A helical minibinder meets a phosphopantetheinyl transferase

The starting design is a small helical protein that lays its first two helices against a 4'-phosphopantetheinyl transferase superfamily protein from an unclassified Prevotella, with some help from its fourth helix. Nothing here has been measured: every structure and outcome is a computer prediction.

The target: MTIDSIDIVPSARVGDRRRAEREAVCELLRRNGLGPLTHDEQGAPHLDGMFISVSHSREKAVIAFSSDSPLGVDTEPTSPRISRIIERVLTERERQMPLDPHVRWMAKEAVFKAAAIDDLTIAEITVSPDGMAEARGRNFIWRLAAPDIVVAFPVRSY

The starting binder: MDIEIMDSFFIALKYVIKGIDDEEDYDKYFEQLDKFEKQMDELEKIYKENGKLNEEQQKEYEELIKNMKEFLEKLLKKNKKAKYKVFKLIV

Predicted structure:
């Protein structure tokens, strides 16, 4: 499993933000020896023979990839709105397990991507502080790759 | 005024805009979101200070929510993929 990130260079030109994001992802793919992405019908990134997840904020782009396991990655700057909205999507078990709201939000997002279940909601995902998560009877591992980057992947069946 | 519903709405809008992959107006959508956020932050401050909005402020809040809903609907037509993200983020 490989996780890589790159800063998104601020553009001096108005309207260049989408291009800067695409260029950052392209550079991440190139320096990791990966081909260009396609996208499935849900809009999720796809590579032949490789599991990949992509996330970006205003300041960085992140990819996570593996030949062996589905995965999800999320990067998010801190936000007072995220810290408040997390209260609406906590499971009852999560209310008994303190965790930084920003970390929990990123972990739920990463698990959501790794699970790839069409009708899964953030409120159905239980994130535990010990690096475990659960959704619909499936177990996941989550971890901080950086203070603002979470990766998640299913527990291996071997 | 429900601050928690407002937070959900702004998070949903941000996610919809981030997923507009082929749209040339990406920065304009974030500018509009920033304008909505500034307007709502003013109303939120008044609500926190006074415990309520007066009649004019309540009308402003309702008009702002209406405009944000219209904007979201417009963006969802441009970004079909975001419908799944918005649905899956809000219970």

The binder's first helix runs past the target's Arg81, Arg84 and Arg88, a greasy patch at Ile82, Ile85 and Trp105, and the acidic Glu76. Its second helix stretches from the target's Arg17 and Arg18 to Arg81. Each variant alters the parent, meaning the best design so far, and every changed residue belongs to the binder.

The first variant combines Tyr26Thr, Asp41Thr and Leu89Ile. In the parent, Tyr26 lies against target Arg17 and Arg18 and hydrogen-bonds to Glu21, Asp41 pairs with target Arg81, and Leu89 touches target Trp105. With these changes, the predicted hold on the target loosens sharply, and no reliable placement emerges. Threonine offers neither the ring's reach nor the acid's charge, so either loss could matter.

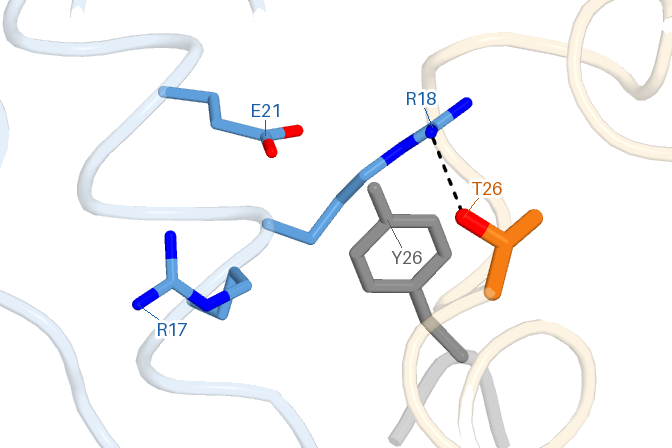
Tyr26Thr beside target Arg17, Arg18 and Glu21, with the old side chain gray, the new one orange and target residues blue. Only one of the repeated predictions is pictured each time, with dashes for its possible hydrogen bonds; only those that persist from model to model count as bonds in the text.

Next come Phe10Ser, Glu37Leu and Lys88Leu. Phe10 and Glu37 both meet target Arg81, while Lys88 rests on target Phe112 and bonds to the backbone of Asp118. Introducing them is expected to lower binding greatly, and the binder's position becomes uncertain. Taking both a ring and a negative charge away from Arg81 is a plausible cause.

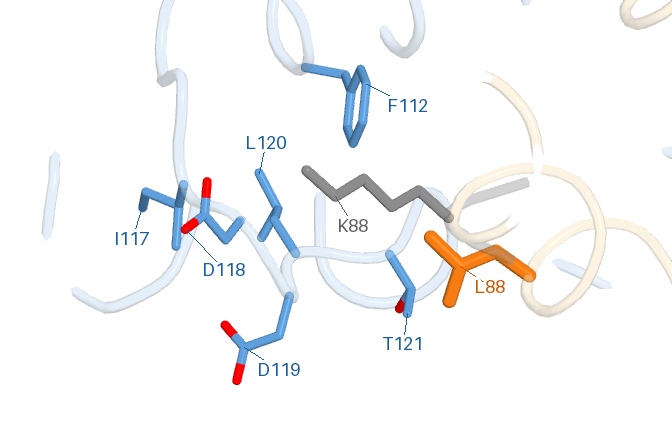
Lys88Leu, overlaid on the parent's pose, near target Phe112 and Asp118.

Phe30Gln and Glu37Asp both fall in the second helix, where Phe30 grazes target Arg58 and Glu37 forms a salt bridge with target Arg81. The pair is predicted to be strongly beneficial for binding, and becomes the parent. Gln30 settles against target Arg17, and Asp37 keeps the salt bridge while adding a hydrogen bond to Arg81 through its backbone. Polar side chains probably suit this charged surface, though neither change can take sole credit.

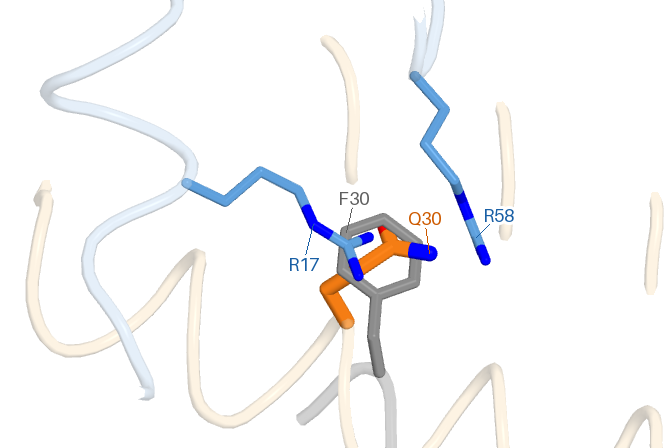
Phe30Gln with target Arg17 and Arg58.

Now take Glu23Gln, Met40Tyr and Leu89Trp. Glu23 pairs with target Arg22, Met40 leans on target Arg81, and Leu89 in this parent touches target Ile85 and Val89. The modelled grip becomes much weaker. Trp89 reaches target Trp105, Glu109 and Ile122, but Gln23 loses the salt bridge and Tyr40 only brushes Arg81 and Arg84. The binder's Glu4 also lets go of target Arg88, so the new contacts may come at the expense of better ones.

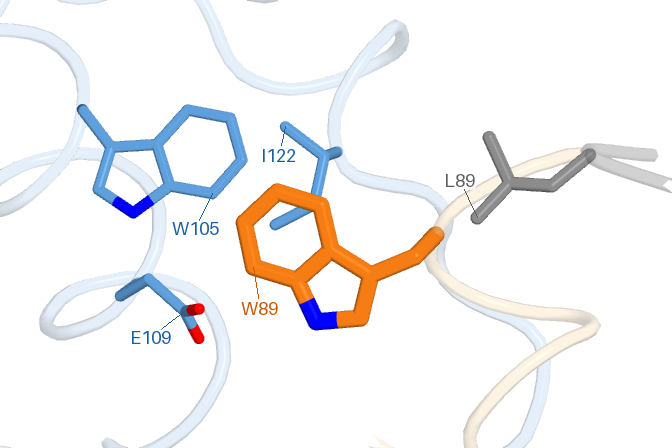
Leu89Trp near target Trp105, Glu109 and Ile122, with the parent overlaid on the new pose.

Lys14Glu, Ile20Tyr and Asp34Ser follow. Lys14 pairs with target Glu76, the backbone of the loop residue Ile20 bonds to target Arg18, and Asp34 pairs with target Arg58. These changes are predicted to lower binding. Glu14 and Ser34 find no lasting partner, and Tyr20 just skims Arg18. The lost salt bridges are likely suspects, especially as Glu14 puts an acid near another acid.

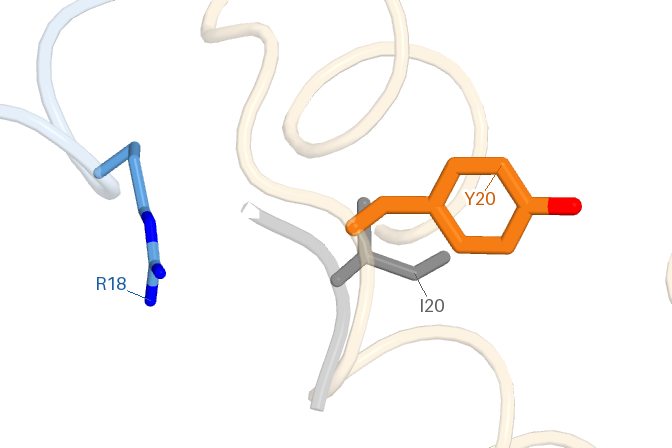
Ile20Tyr next to target Arg18.

Another variant joins Asp7Glu with Tyr26Ile. Asp7 pairs with target Arg81 and Arg84, and Tyr26 sits against target Arg17, Arg18 and Glu21. The combination is likely very detrimental to binding, with no dependable pose computed. Glu7 keeps the charge but is longer, which may crowd the site. Both variants that replace Tyr26 have now fared badly, suggesting that its ring and hydroxyl matter, though it never changes alone.

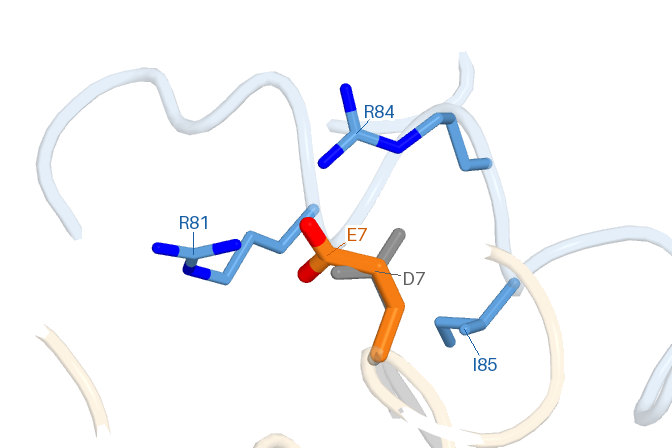
Asp7Glu, overlaid on the parent's pose, with target Arg81, Arg84 and Ile85.

Ile11Pro, Lys18Pro and Asp21Phe alter the first helix and the following loop. Ile11 nestles among target Arg81, Ile82 and Trp105, Lys18 pairs with target Asp74 and Glu76, and Asp21 pairs with target Arg22. The predicted hold slackens drastically, and the binder has no clear resting place. Proline cannot donate a backbone hydrogen bond, so it may disrupt the helix, and the charges at 18 and 21 vanish too.

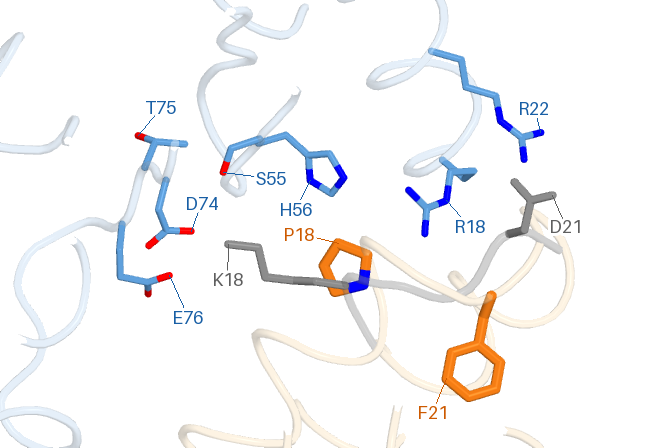
Lys18Pro and Asp21Phe, overlaid on the parent's pose, near target Arg18, Arg22, His56, Asp74 and Glu76.

Then come Ile11Ser, Asp27Gln and Tyr84Arg. Ile11 covers the greasy patch, Asp27 bonds to the backbone of target Arg17 and Arg18, and Tyr84 touches target Asp119. Introducing these is expected to cut binding severely, again without a trustworthy pose. Serine is probably too small to cover the patch, and glutamine may be too long for the backbone bonds.

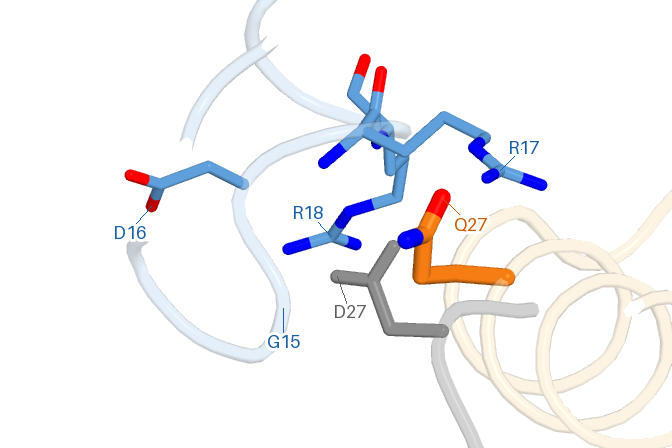
Asp27Gln beside target Gly15, Asp16, Arg17 and Arg18.

Glu23Gln returns, this time with Leu89Lys. The parent's Glu23 pairs with target Arg22, and its Leu89 contacts target Ile85 and Val89. This variant is predicted to be detrimental to binding. The binder shifts, with Gln23 bonding to target Gly15 and Asp16 and Lys89 pairing with target Glu109. Meanwhile, binder Ser8 and Ile11 lose some contact with target Arg88 and Arg81 respectively, so the new bonds may pull the first helix out of place.

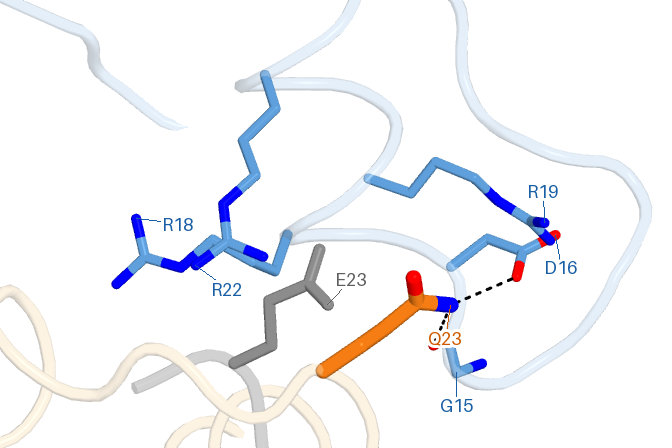
Glu23Gln among target Gly15, Asp16, Arg18, Arg19 and Arg22.

Consider Ser8Pro, Ile11Leu and Glu23Ser. Ser8 hydrogen-bonds to target Arg88, Ile11 touches target Arg81, Ile82 and Trp105, and Glu23 pairs with target Arg22. With these, the computed hold loosens greatly. Pro8 still touches Arg88 but loses the bond, Leu11 meets only target Ile85, and Ser23 drops the salt bridge. A proline-distorted helix could explain the poorer fit as readily as leucine's shape.

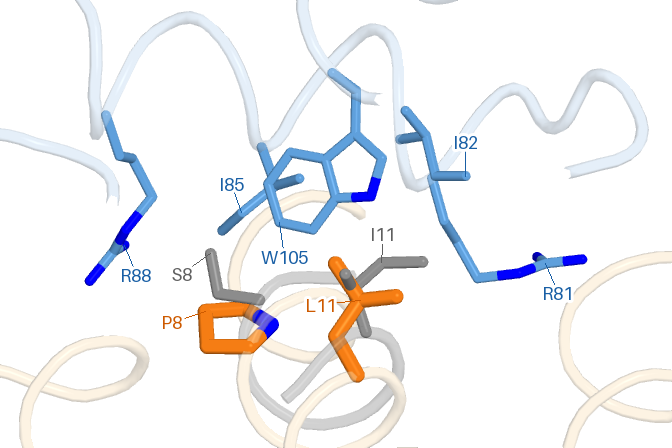
Ile11Leu and Ser8Pro against target Arg81, Ile82, Ile85, Arg88 and Trp105.

Ile11Trp and Lys88Gln replace the isoleucine on the greasy patch and a lysine that touches target Ala123. Introducing them is predicted to lower binding. Trp11 keeps the old contacts and adds target Ile85, while Gln88 bonds to the backbone of target Ile122 and Ala123. However, binder Tyr15 loses its bond to target Glu76, and Trp11 supplies no replacement. The contacts alone don't clearly explain the decline.

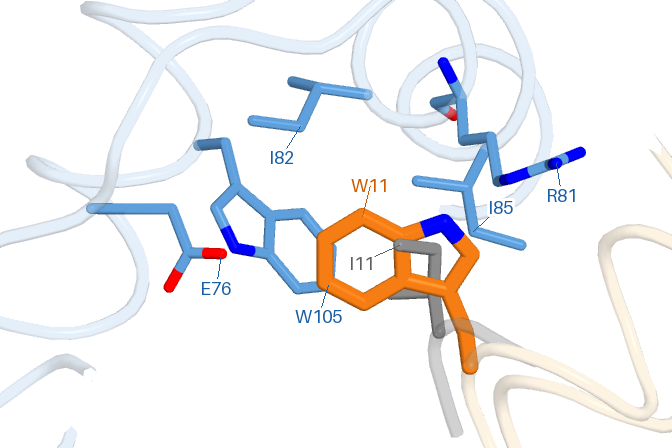
Ile11Trp with target Glu76, Arg81, Ile82, Ile85 and Trp105.

Ile3Gln, Asp7Ser and Ile11Tyr run along one face of the first helix. Ile3 touches target Arg84, Asp7 pairs with target Arg81 and Arg84, and Ile11 sits on the patch. The set is likely beneficial for binding in the model, and becomes the parent. Gln3 and Ser7 both hydrogen-bond to Arg84. Tyr11 covers the patch and takes over the bond to target Glu76 from binder Tyr15. A greasy ring with a polar tip seems well suited here, though its contribution isn't isolated.

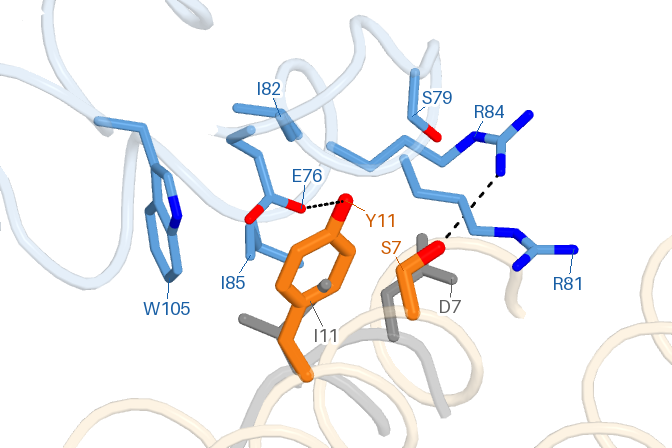
Ile11Tyr and Asp7Ser among target Glu76, Arg81, Ile82, Arg84, Ile85 and Trp105.

Next are Tyr15Met, Asp27Asn and Tyr84Gln. Tyr15 touches target Trp105 and bonds to Glu109, Asp27 bonds to the target backbone from Asp16 to Arg18, and Tyr84 grazes target Thr121. The predicted hold tightens, and all three changes carry forward. Met15 stays on Trp105, and Gln84 remains marginal. Asn27 bonds to target Asp16 and the backbone of Gly15, Arg17 and Arg18, although binder Asp21 releases target Arg22. Asparagine may fit because it keeps aspartate's length while donating hydrogen bonds as well as accepting them.

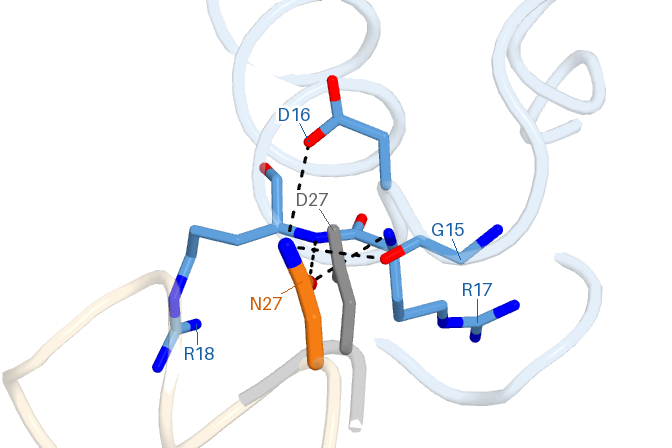
Asp27Asn with target Gly15, Asp16, Arg17 and Arg18.

Lys38Ala, Glu44Asp and Lys78Leu change two lysines with no persistent target contact and a glutamate that bridges target Arg81 and Arg84. Together they are expected to lower binding substantially. Ala38 and Leu78 stay out of contact, and Asp44 pairs only with Arg84. The binder's Gln3 and Tyr11 also lose their bonds to target Arg84 and Glu76. The shorter acid probably cannot span both arginines, and the lysine changes may act indirectly.

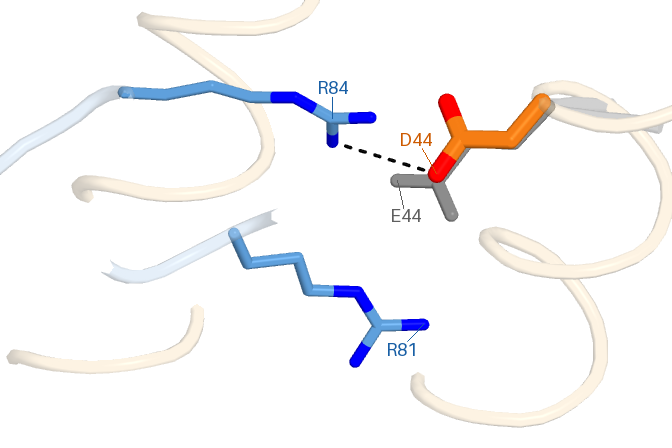
Glu44Asp beside target Arg81 and Arg84.

Gln32Glu also comes paired with Glu44Asp. Gln32 has no regular target partner, while Glu44 reaches target Arg81 and Arg84. The pair is predicted to be detrimental to binding. Glu32 stays clear of the target, Asp44 again misses Arg81, and binder Gln3 again loses its bond to Arg84. The repeated pattern suggests that position 44 needs glutamate's length.

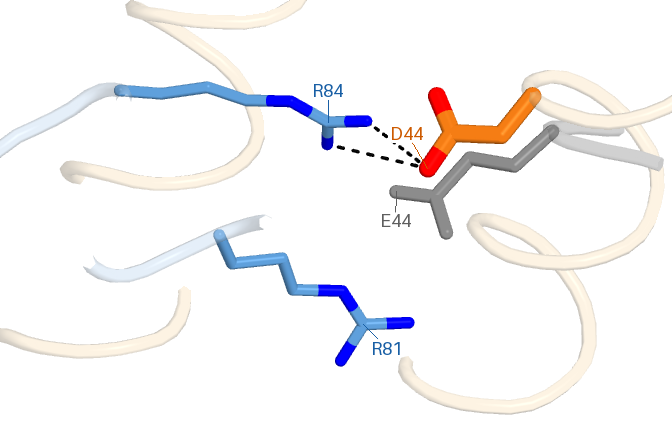
Glu44Asp in this variant, with target Arg81 and Arg84.

The best design overall carries Ile3Gln, Asp7Ser, Ile11Tyr, Tyr15Met, Asp27Asn, Phe30Gln, Glu37Asp and Tyr84Gln. It is predicted to bind far better than the start, with a confidently modelled interface.

Its sequence: MDQEIMSSFFYALKMVIKGIDDEEDYNKYQEQLDKFDKQMDELEKIYKENGKLNEEQQKEYEELIKNMKEFLEKLLKKNKKAKQKVFKLIV

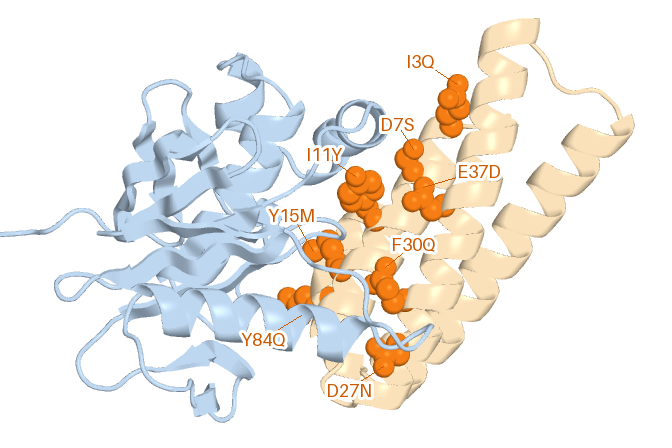
The final complex, with the target pale blue, the binder pale orange and side chains that differ from the start as orange spheres.

So what does this target want? Since changes came in groups, the lessons for single positions are inferences. The predictions favor meeting the target's Arg81, Arg84 and Arg88 with binder acids at 4, 37, 41 and 44, the last a glutamate, and neutral hydrogen-bonding side chains at 3, 7 and 8. The greasy patch suits binder Tyr11 and Met15, with Tyr11, Lys14 and Lys18 engaging target Glu76. Around target Arg17, Arg18 and Arg22, they favor binder Glu23, Tyr26, Asn27 and Gln30, with Asp34 facing target Arg58. They disfavor prolines in the first helix, a tiny side chain at 11, losing the ring at 26 or the acid at 23, and trading Leu89 for a bulky or charged residue.